Design review of an antibody Fv against a STAS domain-containing protein

The starting design was an antibody Fv lying across a largely helical face of its target, a STAS domain-containing protein from Pseudomonadota. All structures and changes in binding were computed, and none was confirmed by measurement.

Target sequence: MIRREGDMLVLEGAVTFDTVPELISAAEEHFRQGAAAIDFAAVTEVDSAAVALVIEWVRQAERANVALRLVNLPASMQNLAKLYGVSELLQPANA

Starting design: VH: EVTLKESGPALVKPTQTLTLTCTFSGFSLSSYGMGAGWIRQPPGKALEWLANISWNDRKYYNPSLKNRLTISKDTSKNQVVLTMTNMDPVDTATYYCARGTLIRVDVWGQGTMVTVSS VL: DIQMTQSPSSLSASVGDRVTITCLASEDIAILFAWYQQKPGKAPKLLIYANILLESGVPSRFSGSGSGTDYTLTISSLQPEDFATYYCQQALDGLFTFGGGTKVEIK

In silico complex, binder last:
């Protein structure tokens, strides 16, 4: 689940192969409307699909001219990204 | 509105060096997470990835062709350049410029046919 | 080197058929898998990335599945515009490998 708090999108619950297909389309309009960060603090479960979600959201944010920030990114996602050789893609906002 | 256009010679003689240029618009190669690269396809055969260059200037090459390939970018000209040395008739193919990330290609150019023959 | 074995190399099917295409990877590549469609004389087009995610504008009759080393593209009800060649693609450490292709022809 995703909800808006100012310029922040708060992710809640599971971010897995079962939930990512719905989540992937849920943020693009928010980026166009000024959302600039994703908060993972309330995420309860992740798998490798969560890494793919972030990669796609970075692409969507780029299309909207948003320098996306990732807040409270889970260590497990960082470890998966390292395993797949895509760690650099989980640090978007190179201001 | 993202566009990619390949340019370079249509005919190359064996042993010569091929230089292909991709000119792009509608996106910045400096944007976080983005990259561009090259894929070829011999007539009637499968796609073969050649090289990518990322927003942070990291370069990735097909291991079987690494000694023949050089990829570079010029962000001020919106260009990515591929150089392939020691061309051979087996290198005859359509060469595609492509945009993507480290995990996929999402935009392809129309391709340019390069024939290698004496 | 990661090897990709795509099967079948060709198949014949009728409009409305369910079609499946399989790729076997030599290593576990979970999220690093994509499917492309190519029509004659045209550049390829991305259909599915990260194994299961549809690219924008791709019809929902296309789906990806699988895990570990076994991955499948399914077209649930084949349409006339789906007669094309399909390629799987893996990526690991920024290095890409394509499968050999599957030509889907009208029966």
């Amino acid at each position: 689940m995703i909800r808006r708090e100012g310029d922040m999108l708060v992710l809640e619950g599971a971010v897995t192969f079962d939930t990512v297909p719905e989540l992937i389309s849920a943020a693009e309009e928010h980026f166009r409307q000024g959302a600039a960060a994703i908060d993972f603090a309330a995420v309860t479960e992740v798998d490798s699909a969560a890494v793919a979600l972030v990669i796609e959201w970075v692409r969507q944010a780029e299309r909207a001219n948003v320098a996306l920030r990732l807040v409270n990114l889970p260590a497990s996602m960082q470890n998966l990204a390292k395993l797949y050789g895509v760690s650099e893609l989980l640090q978007p906002a190179n201001a | 509105e993202v566009t990619l256009k390949e340019s370079g010679p249509a005919l190359v003689k064996p042993t010569q060096t091929l230089t292909l240029t991709c000119t792009f618009s509608g996106f910045s190669l400096s944007s976080y997470g983005m990259g561009a690269g090259w894929i070829r396809q011999p007539p009637g055969k499968a796609l073969e990835w050649l090289a990518n260059i990322s927003w942070n200037d990291r370069k990735y090459y097909n291991p079987s062709l690494k000694n023949r390939l050089t990829i570079s970018k010029d962000t001020s000209k919106n260009q990515v350049v591929l150089t392939m040395t020691n061309m051979d008739p087996v290198d005859t193919a359509t060469y595609y410029c492509a945009r993507g990330t480290l995990i996929r290609v999402d935009v392809w150019g129309q391709g340019t046919m390069v024939t290698v023959s004496s | 080197d990661i090897q990709m074995t795509q099967s079948p190399s060709s198949l014949s099917a009728s409009v409305g058929d369910r079609v499946t295409i399989t790729c076997l990877a030599s290593e576990d590549i979970a999220i690093l898998f994509a499917w492309y469609q190519q029509k004659p004389g045209k550049a390829p087009k991305l259909l599915i990335y990260a194994n299961i995610l549809l690219e924008s504008g791709v019809p929902s009759r296309f789906s990806g599945s699988g895990s570990g080393t076994d991955y499948t593209l399914t077209i649930s009800s084949l349409q006339p515009e789906d007669f094309a060649t399909y390629y799987c693609q893996q990526a690991l450490d920024g290095l890409f490998t394509f499968g050999g292709g599957t030509k889907v022809e009208i029966k």

Binder residues carry H: for the heavy chain or L: for the light chain, and target residues have no prefix. Numbering is sequential along each chain.

CDR-H3 sat centrally, with H:L102 against target V86, E88 and L89, H:I103 on I55, and salt bridges from H:R104 to E56 and H:D106 to R59. CDR-H1 reached the stretch around target L89 and Q91, while CDR-H2 gathered around E88. The light chain covered target S48, V51 and Y84, and its CDR-L2 lay over F17, P21 and I24.

Round 1 compared H:Y32→F with the starting design, and predicted binding was better. This CDR-H1 tyrosine had packed against target V58, L89, Q91 and P92 and hydrogen-bonded to the nearby backbone. Phenylalanine kept the packing without the hydrogen bonds, suggesting that the hydroxyl had not repaid the cost of its burial. The variant became the parent sequence, the best so far and the basis for further substitutions.

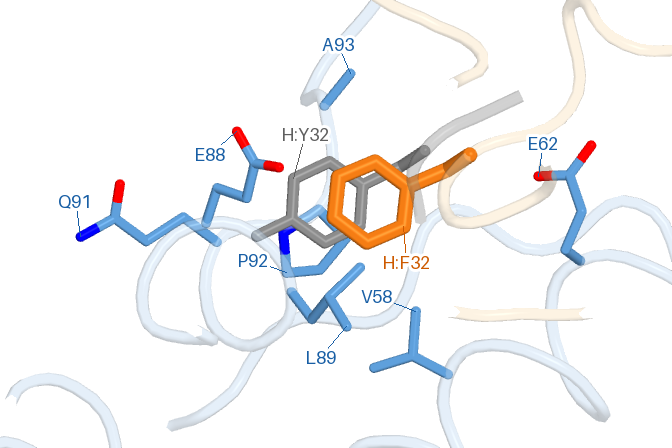
H:Y32→F near target V58, L89, Q91 and P92, with the old side chain gray, the new one orange and target residues blue. Throughout, dashed lines are the polar contacts of just the one model drawn; the text goes by what most predictions agree on, which may be fewer bonds.

Round 2 altered CDR-L1 by L:I31→L, and the predicted grip loosened greatly. Isoleucine had rested against target S48, V51, A52 and Y84. The leucine variant could not be placed reliably, leaving no new contacts to explain the loss, and it was dropped.

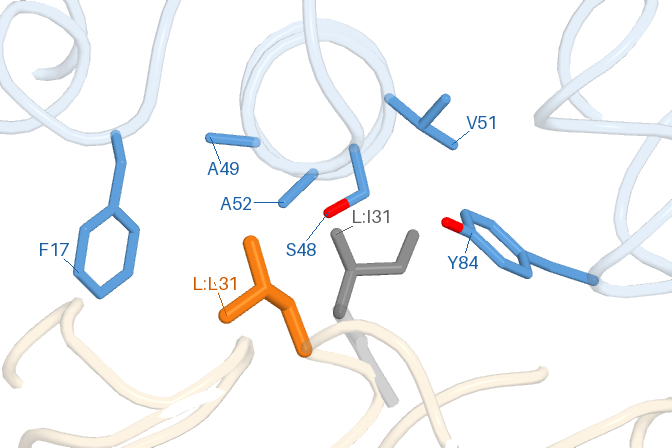
L:I31→L near target S48, V51, A52 and Y84.

Introducing H:I103→W and L:L53→Y in round 3 brought a steep decline in predicted binding. H:I103 had touched target A52 and I55, and L:L53 had touched V20 and P21. No dependable pose emerged. The larger rings may have crowded the interface, though neither could be blamed alone, and both were discarded.

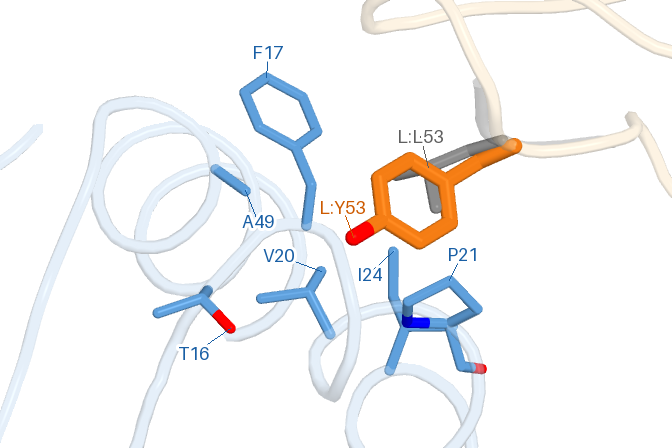
L:L53→Y, laid onto the earlier design's pose, near target F17, V20, P21 and I24.

After H:S31→T and L:D93→N in round 4, the modelled interface was about as stable as before. Serine had only grazed target E62, and threonine found no lasting contact. In CDR-L3, asparagine kept the hydrogen bond to target Y84, which ran between backbones. The parent sequence was retained.

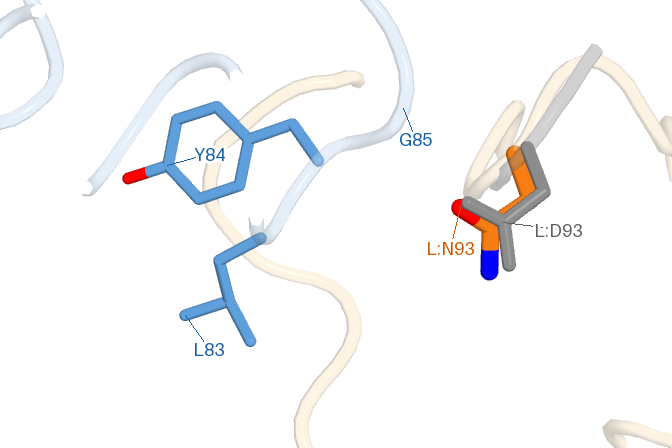
L:D93→N near target L83, Y84 and G85.

Round 5 set H:R58→K and H:R104→L against the parent sequence, and predicted binding was far better. Lysine preserved the CDR-H2 salt bridge to target E88. H:R104 had paired with E56 but also held its positive charge near target R59, whereas leucine packed against R59. H:T101 settled onto I55 and R59 and H:R99 gained a salt bridge to E62, although H:F32 lost Q91 and P92. Trading repulsion for compact nonpolar packing was a likely contributor, but the substitutions were not tested separately. Both were carried forward.

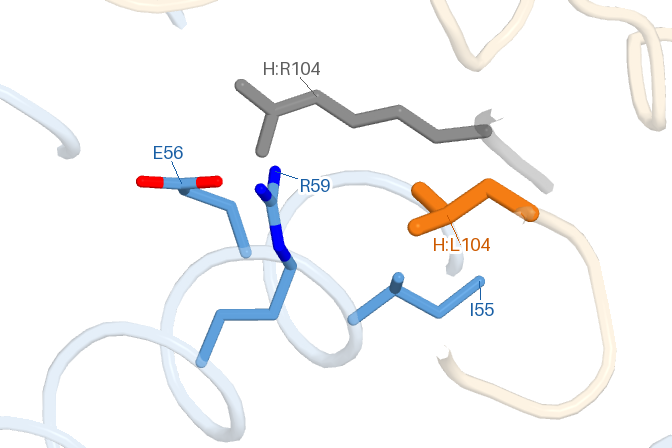
H:R104→L near target I55, E56 and R59.

Round 6 changed CDR-H2 by H:W55→Y, leaving the predicted grip much as it was. Tryptophan had lain against target E88 and L89. Tyrosine touched E88 and A93 and hydrogen-bonded to the Q91 backbone, while H:F32 exchanged L89 for Q91 and P92. Gains and losses apparently balanced, and tryptophan stayed.

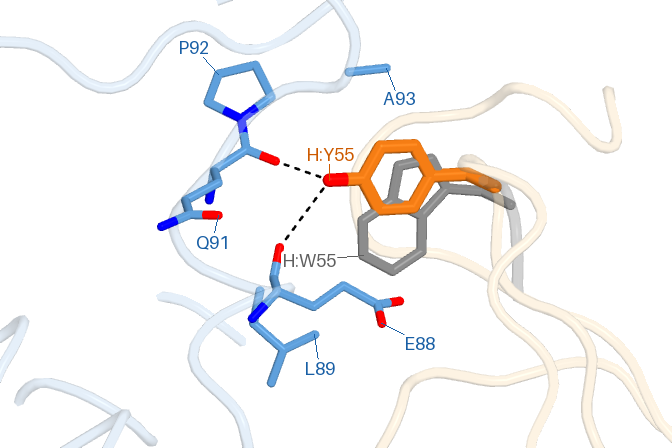
H:W55→Y near target E88, L89, Q91 and A93.

With H:S31→R and L:Y49→E, round 7 produced a decline in predicted binding. Arginine reached target E62 and hydrogen-bonded to N65 and the V66 backbone. The framework residue L:Y49 had hydrogen-bonded to target E56, and glutamate instead put a negative charge beside it while bridging to R59. That repulsion and the lost bond may have outweighed the additions. Neither substitution was kept.

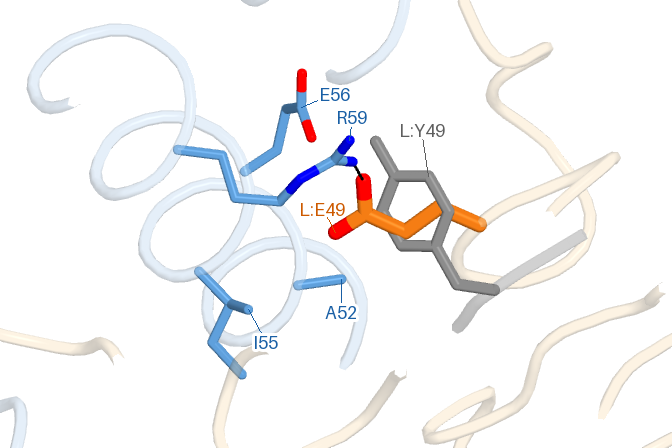
L:Y49→E near target I55, E56 and R59.

The interface after H:D106→E and L:I31→L in round 8 was predicted to be less stable. The longer acid kept its packing and salt bridge with target R59. Leucine still touched F17 and S48 but met A49 in place of A52. These modest shifts did not reveal which substitution was responsible, and the parent sequence stood.

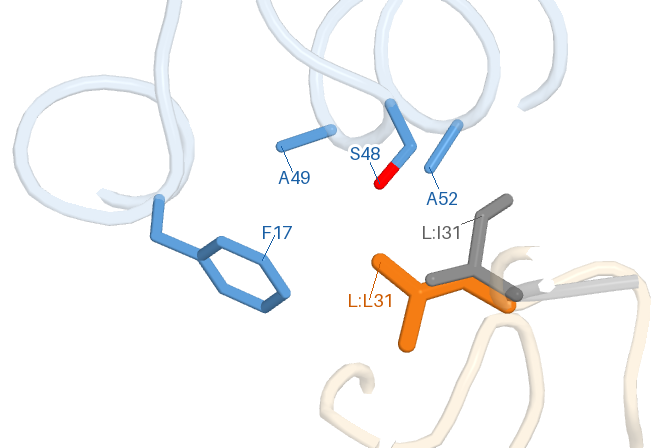
L:I31→L near target F17, S48, A49 and A52.

Round 9 compared H:I103→V with the parent sequence, and predicted binding was about equivalent. The shorter side chain still reached target I55, although H:T101 lost its own contact there. Isoleucine's extra carbon seemed dispensable, but valine offered no gain and was not adopted.

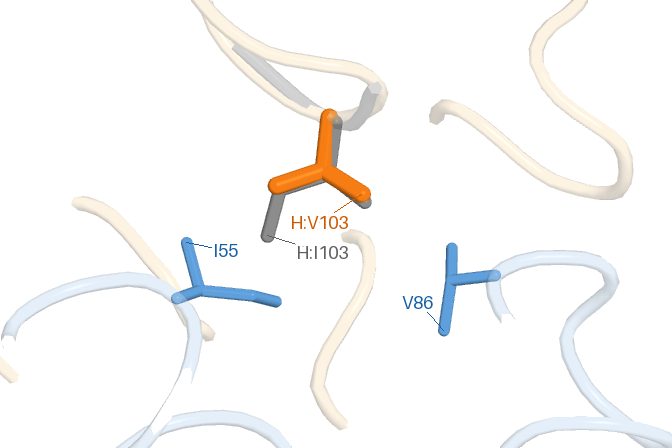
H:I103→V near target I55 and V86.

In round 10 the binder took L:L32→Y, and its predicted grip loosened. This CDR-L1 leucine had leaned on target Y84, and tyrosine touched both Y84 and V51. The wider contact did not explain the decline, which might have reflected crowding or a poorly accommodated hydroxyl. Leucine remained.

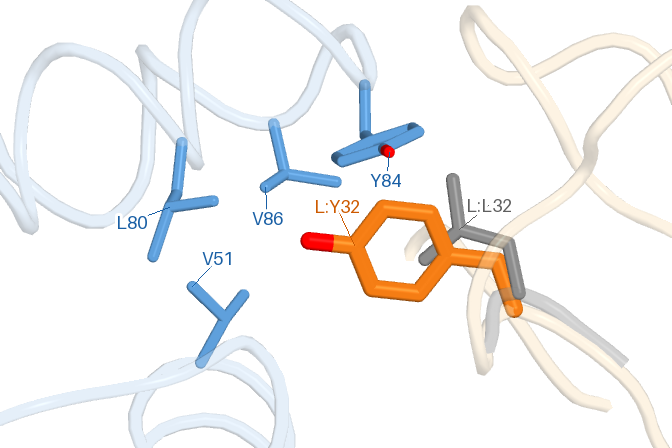
L:L32→Y near target V51, L80, Y84 and V86.

Introducing L:I31→V and L:L53→F in round 11 improved predicted binding. In the model of the parent sequence, L:I31 had touched target F17, S48 and A52, and L:L53 only I24. Valine sat against S48, V51, A52 and Y84, while phenylalanine spread over V20, P21, I24 and A52. Fuller coverage of this mostly nonpolar surface plausibly helped. The credit belonged to the pair, and both entered the parent sequence.

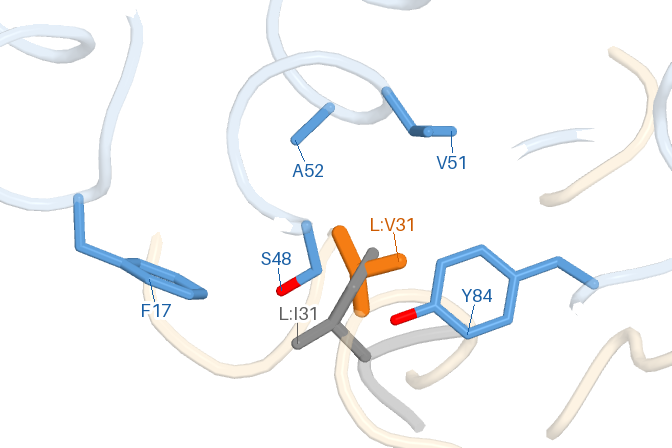
L:I31→V near target F17, S48, V51, A52 and Y84.

Following L:V31→L and L:F53→V in round 12, the computed interface was roughly as stable as before. Leucine merely brushed target F17 and S48, and valine left the nonpolar patch for E56. New contacts from L:A30 to Y84 and from L:Y49 to I55 and the E56 backbone may have compensated. Leucine at L:31 was thus tolerated in this setting, but the pair was not taken up.

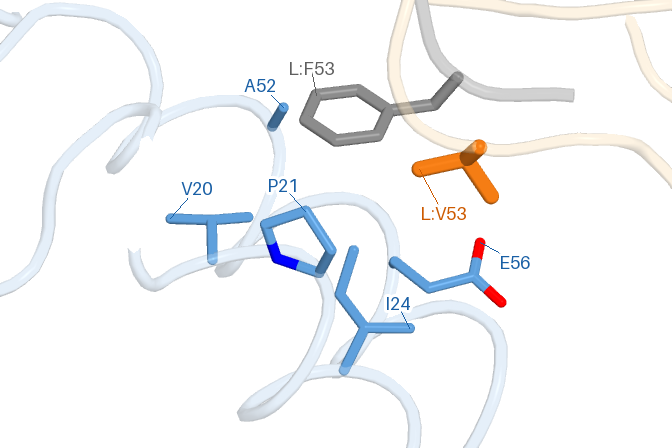
L:F53→V near target V20, P21, I24, A52 and E56.

Round 13 tested L:F53→Y and L:D93→A against the parent sequence, and predicted binding was worse. Tyrosine kept target V20, I24 and A52 but lost P21. Alanine preserved the backbone bond to Y84, where L:A30 replaced L:V31 as a packing partner. A hydroxyl on the nonpolar patch was one possible cost, though alanine could not be cleared. Both were set aside.

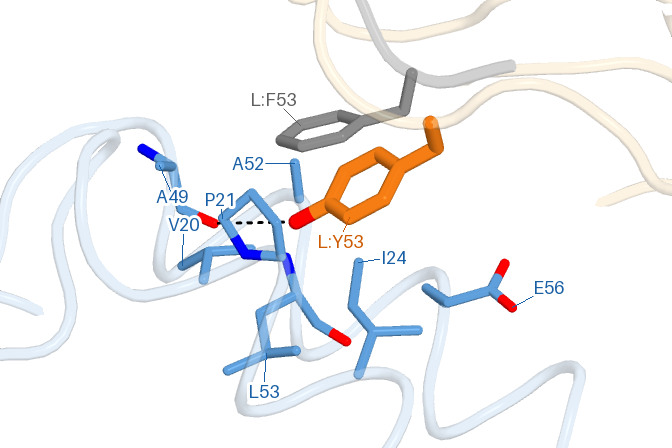
L:F53→Y near target V20, P21, I24 and A52.

Round 14 altered the binder by H:T101→E and L:F53→Y, and the predicted grip weakened sharply. Tyrosine touched the same target residues as phenylalanine had. In CDR-H3, glutamate extended threonine's contacts with I55 and R59 to V58 and L89, yet formed no salt bridge. An unpaired charge among nonpolar side chains could have been costly, although its effect was not isolated. The parent sequence was unchanged.

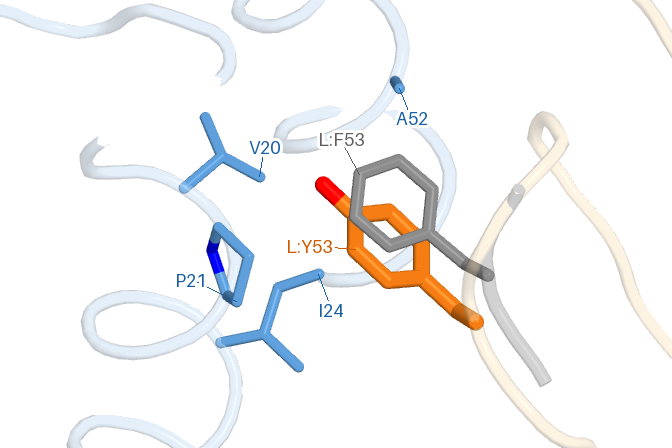
L:F53→Y beside target V20, P21, I24 and A52.

Putting in H:L104→Y for round 15 gave a large decline in predicted binding. Tyrosine retained leucine's packing against target R59, hydrogen-bonded to it and also reached I55, but H:T101 lost its contact with R59. The ring may have disturbed the fit of CDR-H3, though the contacts alone did not account for so large a loss. Leucine was kept.

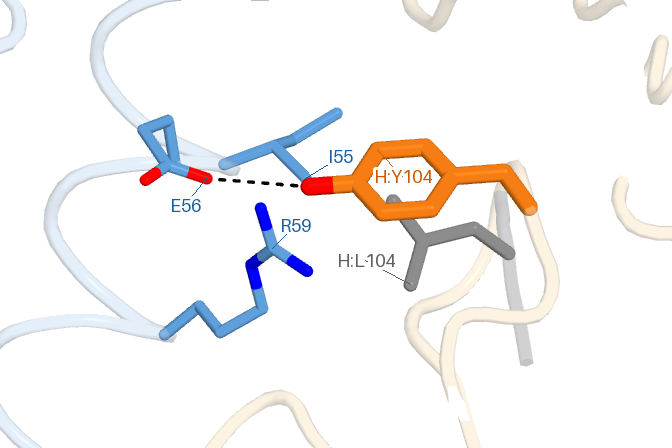
H:L104→Y near target I55, E56 and R59.

With L:D93→S in round 16, the interface was expected to be about as stable as before. The backbone bond to target Y84 persisted. L:V31 shifted from S48, A52 and Y84 toward F17, while L:A30 picked up Y84 and L:Y49 picked up I55, apparently an even exchange. Serine was not carried forward.

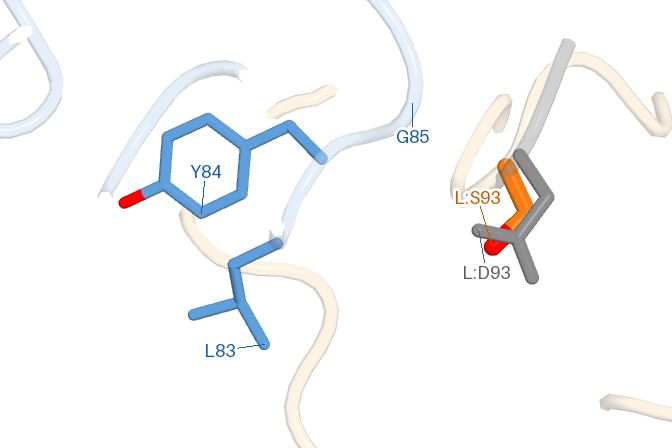
L:D93→S near target L83, Y84 and G85.

Round 17 compared H:L102→I with the parent sequence, and predicted binding was better. Both isomers lay against target V86, E88 and L89, so no new partner explained the gain. Branching nearer the backbone may have fitted that surface more closely or steadied CDR-H3. Isoleucine joined the parent sequence.

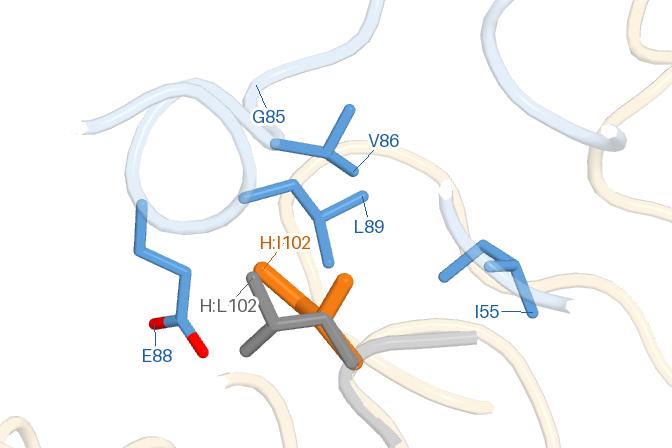
H:L102→I near target V86, E88 and L89.

Round 18 applied L:D93→N, and the predicted grip stayed about the same. The backbone bond to target Y84 again survived. A close approach between the negative charges of L:E55 and target E56 disappeared without evident benefit, and aspartate was retained.

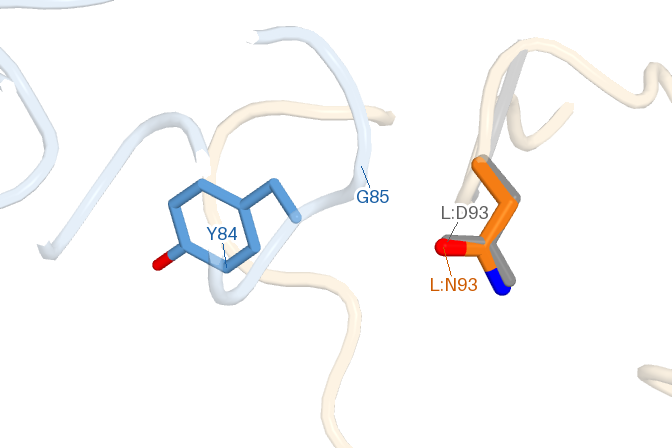
L:D93→N near target Y84 and G85.

The best design overall came from round 17 and was predicted to bind far better than the start, with a confidently modelled interface. It carried H:Y32→F, H:R58→K, H:L102→I, H:R104→L, L:I31→V and L:L53→F.

Final design: VH: EVTLKESGPALVKPTQTLTLTCTFSGFSLSSFGMGAGWIRQPPGKALEWLANISWNDKKYYNPSLKNRLTISKDTSKNQVVLTMTNMDPVDTATYYCARGTIILVDVWGQGTMVTVSS VL: DIQMTQSPSSLSASVGDRVTITCLASEDIAVLFAWYQQKPGKAPKLLIYANIFLESGVPSRFSGSGSGTDYTLTISSLQPEDFATYYCQQALDGLFTFGGGTKVEIK

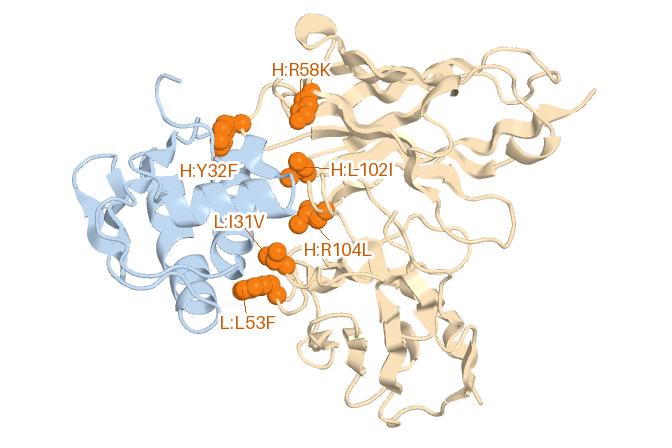
The whole final complex, with the target pale blue, the binder pale orange and side chains that differ from the start as orange spheres.

For this target, the predictions favored a compact, largely nonpolar CDR-H3. H:T101, H:I103 and H:L104 together covered target I55 and R59, with valine an acceptable alternative at H:103, and isoleucine at H:102 suited V86, E88 and L89. On the flanks they favored phenylalanine at H:32 near V58, and the pairing of L:V31 near V51 and A52 with L:F53 over V20, P21 and I24, although leucine at L:31 with valine at L:53 did about as well. Target Y84 was held by leucines at L:32 and L:92 and by the backbone of L:93, where aspartate, asparagine and serine were comparable.

Around that core, the favored model matched the target's charges: H:D106 and L:E55 with R59, H:R99 with E62, and hydroxyls from L:Y49 with E56 and from H:S54 and H:Y60 with E88. The predictions argued directly against tyrosine at H:32, H:104 and L:32. From paired substitutions only, they also cautioned against arginine at H:104, glutamate at H:101 or L:49, tryptophan at H:103 and tyrosine at L:53. Leucine at L:31 was risky and depended on its setting. Overall they favored a close nonpolar fit and compatible charges over added bulk or extra hydrogen bonds.